# Designing a minibinder against an EthD domain-containing protein

How does a small protein grip a surface that offers few polar handles? Our target is an EthD domain-containing protein from Actinomycetes, and the site combines alanine-rich helices with neighboring strands. A 73-residue binder must fit against these mostly short, nonpolar side chains while accommodating a few glutamines and an aspartate. All structures and binding outcomes here are predictions, with no measurements behind them.

Target sequence: MHKLLVLYPHPTDPEAFKAHYEGTHLPLAAKLPGMLDHRYTFEVHAEPESPYFALFEADFPDAATMAAALASPEGQAVQADVPNYATGGAVVLDYPVLTR

Starting binder sequence: SEIVEALLDQLRNPKGNLAFIFIVVRVYLREGLSPEDRRRIRDEAERIIRENPDSEIIRRNYQRILEMLDAAA

Here is the predicted structure of the unmutated complex.
Amino acid sequence: MHKLLVLYPHPTDPEAFKAHYEGTHLPLAAKLPGMLDHRYTFEVHAEPESPYFALFEADFPDAATMAAALASPEGQAVQADVPNYATGGAVVLDYPVLTR
Amino acid sequence: SEIVEALLDQLRNPKGNLAFIFIVVRVYLREGLSPEDRRRIRDEAERIIRENPDSEIIRRNYQRILEMLDAAA
């Protein structure tokens, strides 16, 4: 299993972020081909404070399936939409899931 | 391959957050891109830099792609 994680630093307008994210961005992200499941939150806790406002997590069977999704037209649409709401930027991470 | 064609299409339209392009290039370099496909990606990245001389963002991001290709060679 391979995971995609997007961390969003604090935006200039949190309410505008949430509205666009749920109304526009998540519907686009839900179309990513080969994605097994996805989840998000607007509540990221850290001490003494969180550098992140929100995160998105998606599961893929493997790295190649994830890369094909990101390169697809659906992935292009997701990437192109990020500047419409993520005024604090986005940190995109991916990693293999190891289990014992 | 169709995935390399999709990557080339993304390179031609540098919109939004380019982090997906970096991830795609990294993954396919690890999967073993053919010398021809590496050359095609290189040529496209170089062309986009040349055609956008006033964009520091394009130059920086696309030079990063070139560095990734060189490091895998």
């Amino acid at each position: 299993m391979h995971k995609l994680l997007v961390l969003y630093p604090h935006p200039t307008d949190p309410e505008a972020f949430k509205a666009h994210y749920e109304g526009t961005h998540l519907p686009l992200a839900a179309k990513l081909p080969g994605m097994l499941d996805h989840r998000y939150t607007f509540e990221v806790h850290a001490e003494p404070e969180s550098p992140y406002f929100a995160l998105f997590e998606a599961d893929f069977p493997d790295a190649a399936t994830m890369a094909a999704a990101l390169a697809s037209p659906e992935g292009q649409a997701v990437q192109a939409d990020v500047p419409n709401y993520a005024t604090g930027g986005a940190v995109v991470l991916d990693y293999p899931v190891l289990t014992r | 391959s169709e995935i390399v064609e999709a990557l080339l299409d993304q390179l031609r339209n540098p919109k939004g957050n380019l982090a997906f392009i970096f991830i795609v290039v990294r993954v396919y370099l690890r999967e073993g891109l053919s010398p021809e496909d590496r050359r095609r990606i290189r040529d496209e990245a170089e062309r986009i830099i040349r055609e956008n001389p006033d964009s520091e963002i394009i130059r920086r991001n696309y030079q990063r792609i070139l560095e990734m290709l060189d490091a895998a060679a």

Substitutions always refer to the binder. Each design is made from, and compared with, the baseline: the best design so far.

## 1. R26H

R26, on binder helix 2, forms a salt bridge with D94 on a target strand. Predicted affinity decreases sharply following R26H. The variant has no reliable docked structure, so its contacts cannot be read. Histidine is shorter than arginine and mostly neutral, which suggests that the charge pair is an important anchor.

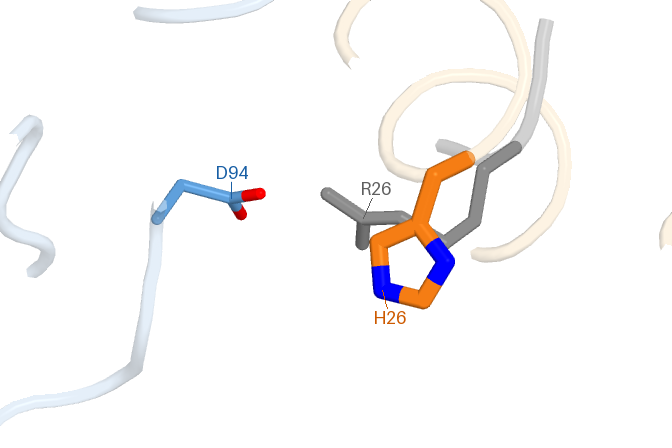
R26H near target D94, with the old side chain in gray, the new one in orange and target residues in blue. Throughout, dashed lines are the polar contacts of just the one model drawn; the discussion ignores those that don't recur across predictions.

## 2. A19S

A19, early in helix 2, rests against target V92. The A19S variant brings no predicted gain or loss in binding, and the baseline stays. Serine only grazes target Q79, while binder N17 gains packing on that glutamine. The alanine's contact appears to be worth little.

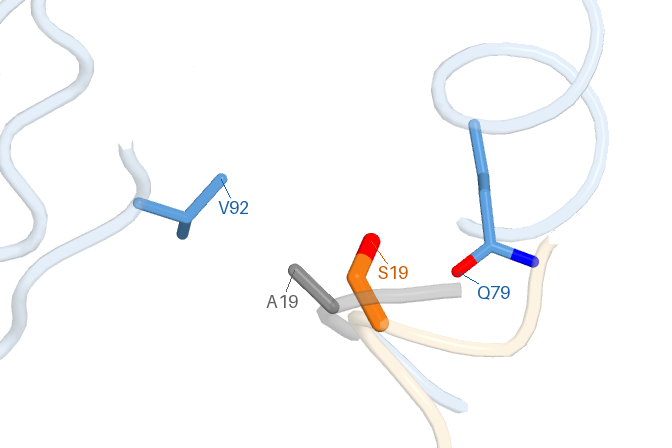
A19S with target Q79 and V92.

## 3. F20M, V24F, R26G

All three sit on helix 2. F20 lies against target L70, G75, V78 and Q79, and its backbone hydrogen-bonds to Q79. V24 touches target A67, L70 and A71, and R26 pairs with target D94.

Predicted binding falls far below the baseline, and no dependable binding geometry emerges. Losing the arginine could suffice, given design 1, so we cannot judge the other two substitutions.

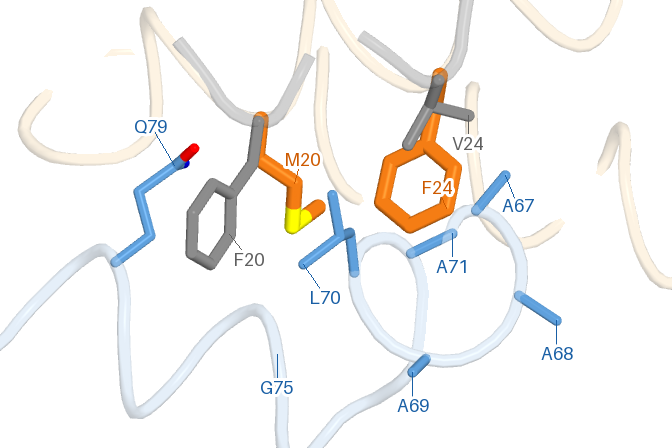
F20M and V24F, laid onto the baseline's pose, with target residues including A67, L70, A71 and Q79.

## 4. Q10E, A19R, F20Y

Q10, on helix 1, hydrogen-bonds to the target's L70 backbone and touches its A71 and Q76. A19 meets target V92, and F20 covers the patch around target L70 and Q79.

This binder is predicted to engage the target less tightly than the baseline does. E10 now hydrogen-bonds to target Q79, and R19 to the target's A90 backbone while still touching V92. Y20 contacts target L70, Q79 and V92, but binder V24 loses L70. The new hydrogen bonds may not repay the disturbed packing, though no single substitution can be blamed.

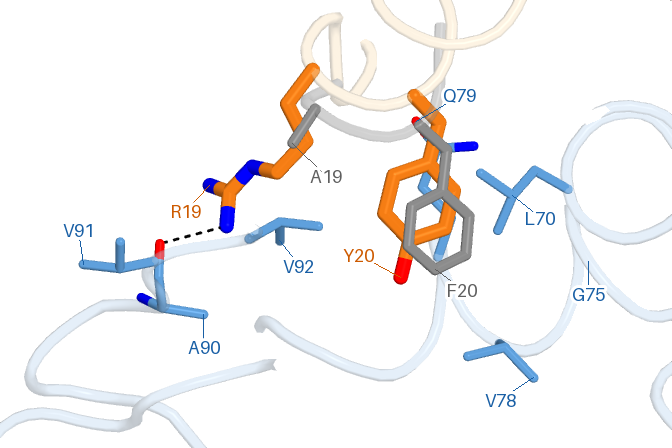
F20Y and A19R with target residues including L70, Q79, A90 and V92.

## 5. A6N, Q10M, N17P

On helix 1, A6 touches target A71, and Q10 contacts target L70, A71 and Q76. N17, in the following loop, uses its backbone to hydrogen-bond with target Q79.

With these substitutions, binding is expected to increase greatly, and this becomes the baseline. N6 keeps target A71 and adds a backbone hydrogen bond to Q76. M10 lies on target A71 and Q76, while P17 keeps a backbone hydrogen bond to Q79 and packs against Q79 and V82. Binder K15 and E31 gain target A80 and A64, respectively, although F20 loses its hydrogen bond.

Methionine plausibly suits this nonpolar surface, and proline may stiffen the loop, but the credit belongs to the set.

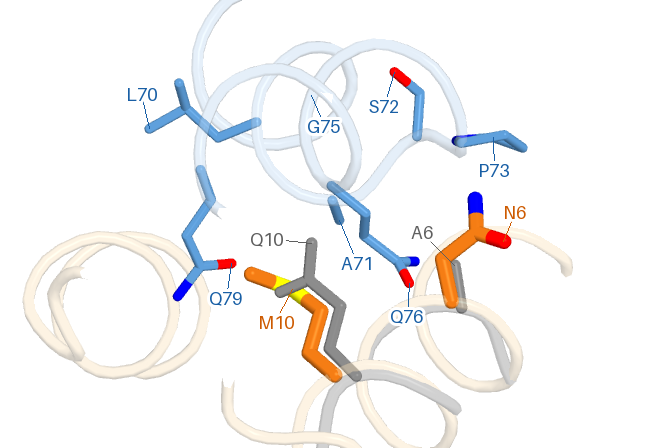
Q10M and A6N with target residues including L70, A71, Q76 and Q79.

## 6. G16S

G16, in the same loop, barely reaches target Q79 and P83. Following G16S, predicted affinity decreases. Serine merely brushes target Q79, V82 and P83, and binder E31 loses target A64. A small polar group may cost desolvation here without supplying useful packing.

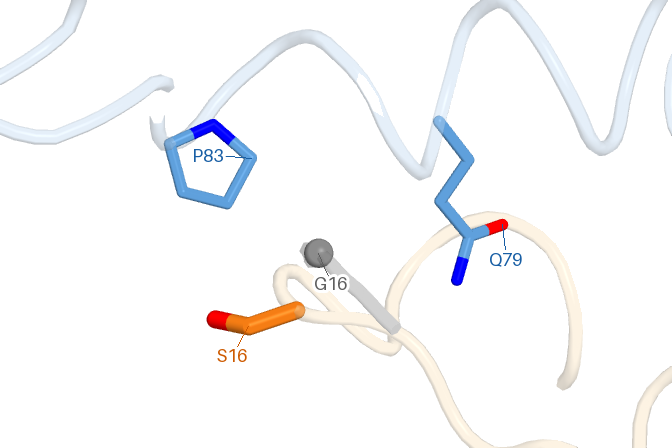
G16S with target Q79 and P83.

## 7. G16I

We return to G16, which has no side chain to offer nearby target Q79 and P83. The G16I variant is a keeper: it is predicted to bind better and becomes the baseline.

Isoleucine settles against target Q76, Q79 and A80. Binder M10 gains target L70 and I23 gains D94, while V24 loses A67 and Y28 loses a hydrogen bond to the A64 backbone. Since isoleucine succeeds where serine fails, the position apparently rewards enough nonpolar bulk to reach the target helix.

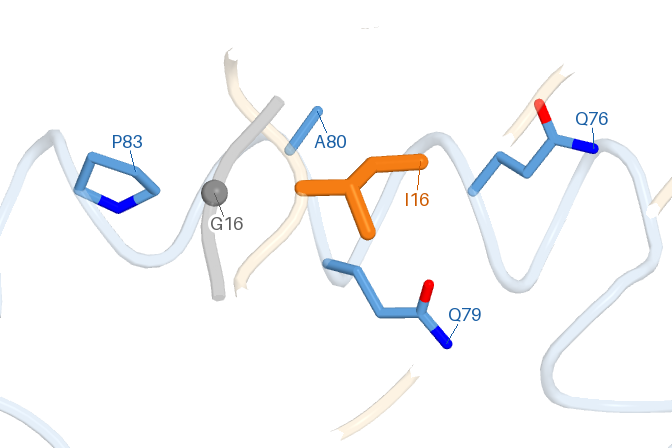
G16I with target Q76, Q79, A80 and P83.

## 8. I57R

I57, on helix 4, makes no lasting contact with the target. With I57R, predicted binding is flat against the baseline. Arginine makes no lasting contact either, which probably explains why the added charge matters so little.

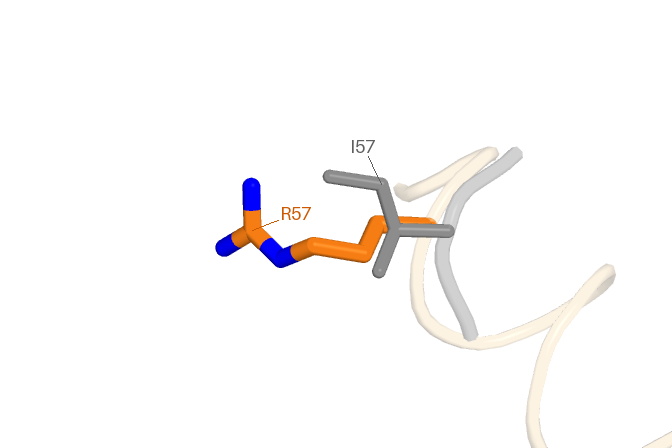
I57R, with no target residue close enough to be drawn.

## 9. A19G, E51Q, I57R

A19 touches target V92, while E51 on helix 3 and I57 lie outside the interface. This binder is predicted to engage the target about as tightly as the baseline does.

Q51 and R57 remain out of contact, and G19 only skims target V92. Binder F20 gains target V6 and I23 gains M66, perhaps offsetting the lost methyl group.

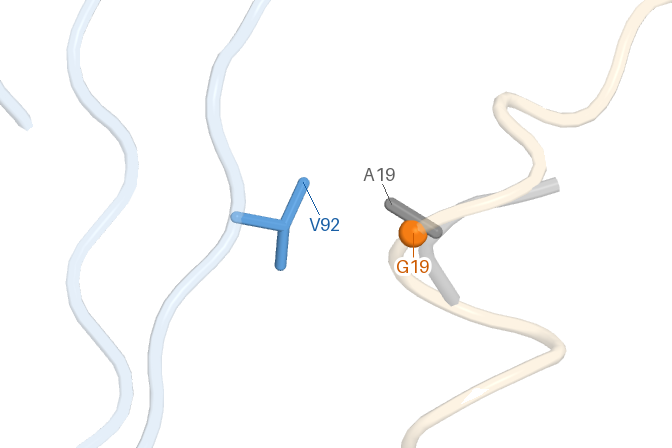
A19G with target V92.

## 10. D9G, A19G, N61D

D9, on helix 1, grazes target Q76. A19 rests on target V92, and N61 on helix 4 has no steady partner on the target. Binding is expected to stay level with the baseline.

Both glycines make only marginal contact, and D61 makes no steady one. Binder F20 and I23 again gain target V6 and M66, while E31 loses A64. The replaced side chains seem to contribute little.

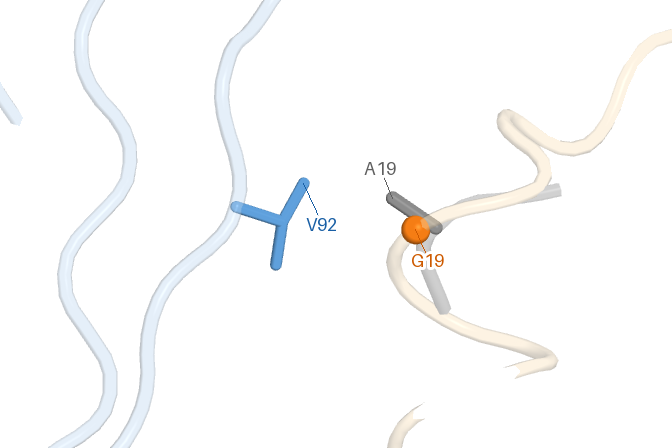
A19G beside target V92.

## 11. N6I, K15M, A19W

N6 touches target A71 and hydrogen-bonds through its backbone to Q76. Loop residue K15 lies on target A80, and A19 on V92. Predicted affinity decreases steeply following these substitutions.

W19 spreads over target V82, A90 and V92 and makes a backbone hydrogen bond to Q79. However, I6 keeps only target A71, M15 disengages, binder I16 loses Q76 and A80, and M10 loses L70. The bulky tryptophan may pry the loop away, though its effect is not isolated.

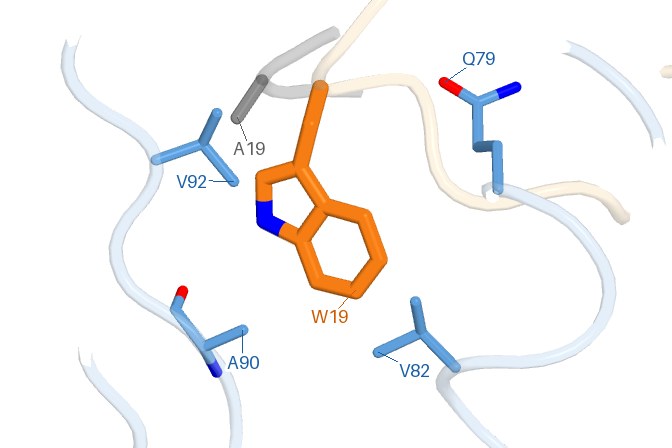
A19W with target Q79, V82, A90 and V92.

## 12. K15E, D37S, R64H

K15 lies on target A80, whereas D37 on helix 3 and R64 on helix 4 are outside the interface. For this variant, the prediction is no gain and no loss in binding.

E15 still packs on target A80, and S37 and H64 stay out of contact. That the charge can be reversed suggests the contact relies on the side chain's hydrocarbon portion.

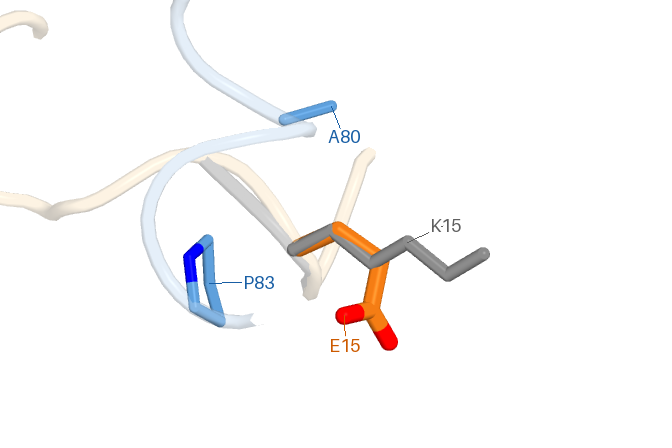
K15E with target A80 and P83.

## 13. K15R, I16K, V27S

K15 touches target A80, I16 covers target Q76, Q79 and A80, and V27 on helix 2 sits against target A63 and A67. Predicted binding is far down against the baseline.

R15 disengages, K16 keeps only target A80, and S27 barely meets target A63, A64 and A67. Binder N6 also loses its hydrogen bond to target Q76. Making two nonpolar contact residues polar is a likely cause, but their shares cannot be separated.

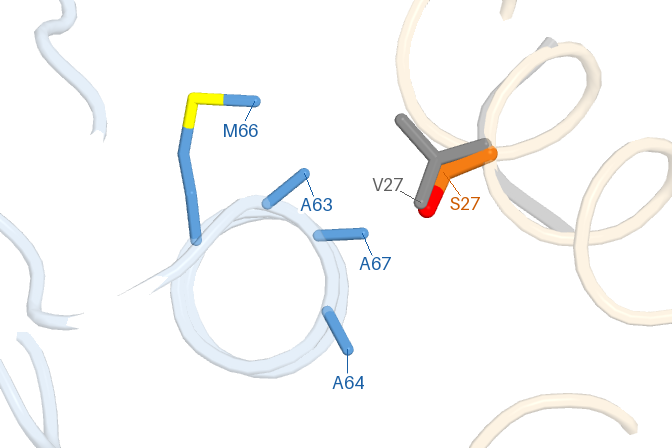
V27S with target A63, A64, M66 and A67.

## 14. V25L, D54G, I57R

V25 on helix 2, D54 in a later loop and I57 all lack steady target contacts. This binder is expected to hold the target as tightly as the baseline does.

None of the replacements engages the target, and binder M10 loses target L70 at no evident cost. Even on the main binding helix, a side chain may matter little if it misses the target.

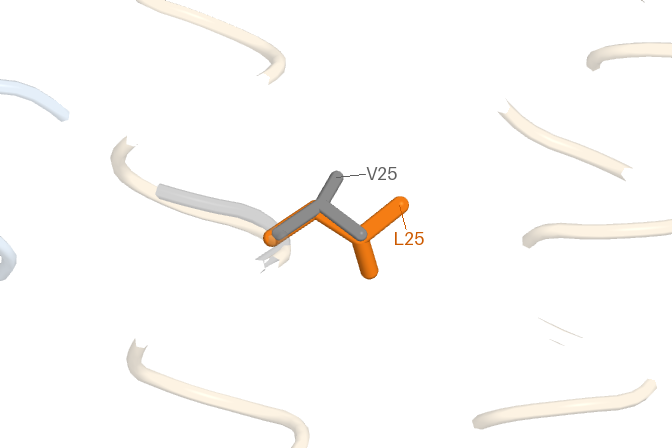
V25L, with no target residue close enough to be drawn.

## 15. K15R, P17Q, I23Y

K15 contacts target A80, and P17 contacts target Q79 and V82. I23, on helix 2, spans target L70, V92 and D94. Binding is expected to decrease greatly relative to the baseline.

R15 keeps target A80, but Q17 packs only on P83. Y23 retains its partners and adds a hydrogen bond to target D94, and binder Y28 bonds to the target's A67 and A68 backbones. Meanwhile, binder M10, A19 and V24 lose target L70, V92 and A71, respectively. The larger ring or a looser loop may shift the fit, at a cost the extra hydrogen bonds do not cover.

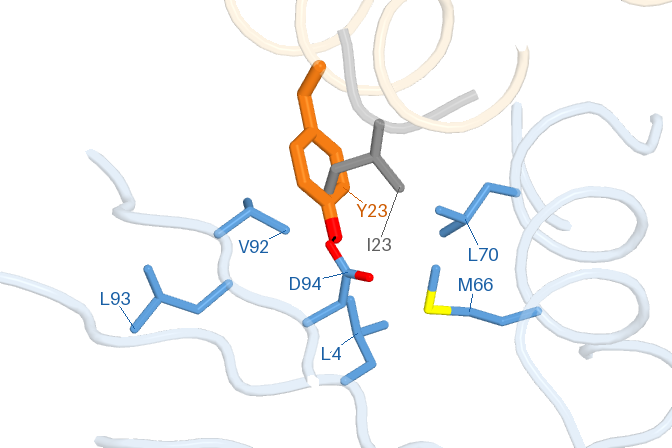
I23Y with target residues including L70, V92 and D94.

## 16. M10L, N13H, R26H

M10 lies across target L70, A71 and Q76, loop residue N13 grazes target A80, and R26 pairs with target D94. Predicted affinity decreases sharply following these substitutions.

H26 makes no lasting target contact, L10 loses target L70, and H13 only brushes Q76 and A80. Binder N6, I23 and V24 also lose contacts. As design 1 suggests, the missing salt bridge could account for the decline by itself.

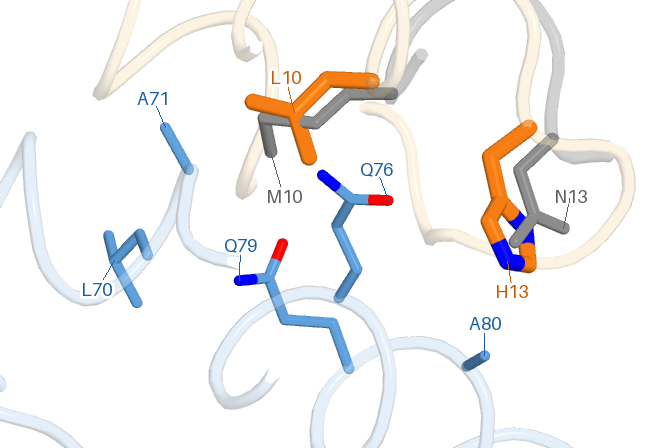
M10L and N13H with target L70, A71, Q76, Q79 and A80.

## 17. A19G

Here A19, which rests on target V92, changes alone. The A19G variant is predicted to bind neither better nor worse, so the baseline stays.

Glycine scarcely touches target V92. Binder F20 gains target V6, I23 gains M66 and E31 loses A64. The same two gains appear in designs 9 and 10, suggesting that removing the methyl lets neighboring residues settle differently, with no net benefit.

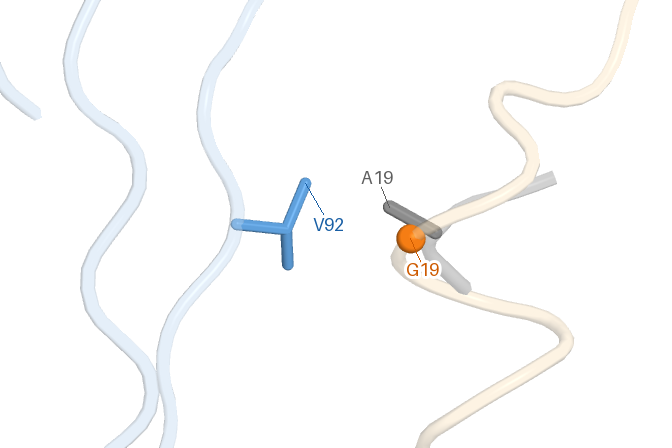
A19G next to target V92.

## What this target wants from a binder

The best design is design 7, carrying A6N, Q10M, G16I and N17P. It is predicted to bind far better than the starting binder, with a confidently modelled interface.

Final binder sequence: SEIVENLLDMLRNPKIPLAFIFIVVRVYLREGLSPEDRRRIRDEAERIIRENPDSEIIRRNYQRILEMLDAAA

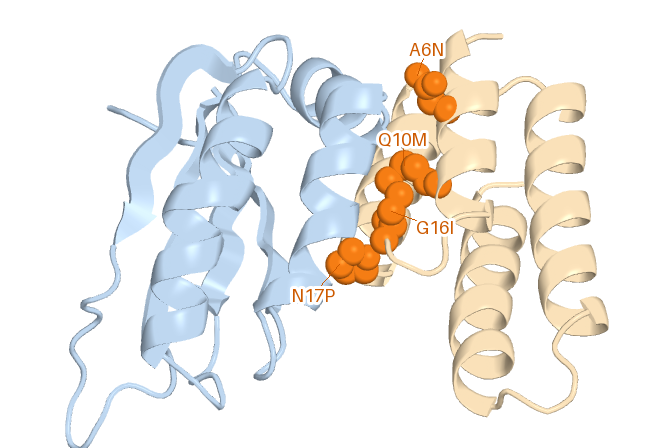
The final complex, with the target in pale blue, the binder in pale orange and side chains that differ from the start as orange spheres.

The predictions favor a broad nonpolar face with a charged anchor. On binder helix 2, F20, I23, V24 and V27 cover target A63, A67, L70, A71 and V92, with Y28 and E31 at the edge. Position 26 needs the reach and charge that arginine offers target D94.

In the binder loop, position 16 favors a substantial hydrophobic side chain against target Q76, Q79 and A80, the only gain traced to a single substitution. N6, M10 and P17 are favored as a group, gripping the target from L70 to V82. Position 19 accepts alanine, serine or glycine, and position 15 accepts lysine or glutamate. The substitutions tested in helices 3 and 4 leave predicted binding about level.

The predictions argue against removing R26 or placing serine at 16. Less certainly, because the evidence comes from combined substitutions, they disfavor bulky residues at 19 and 23, lysine at 16, serine at 27 and trading close packing for extra hydrogen bonds.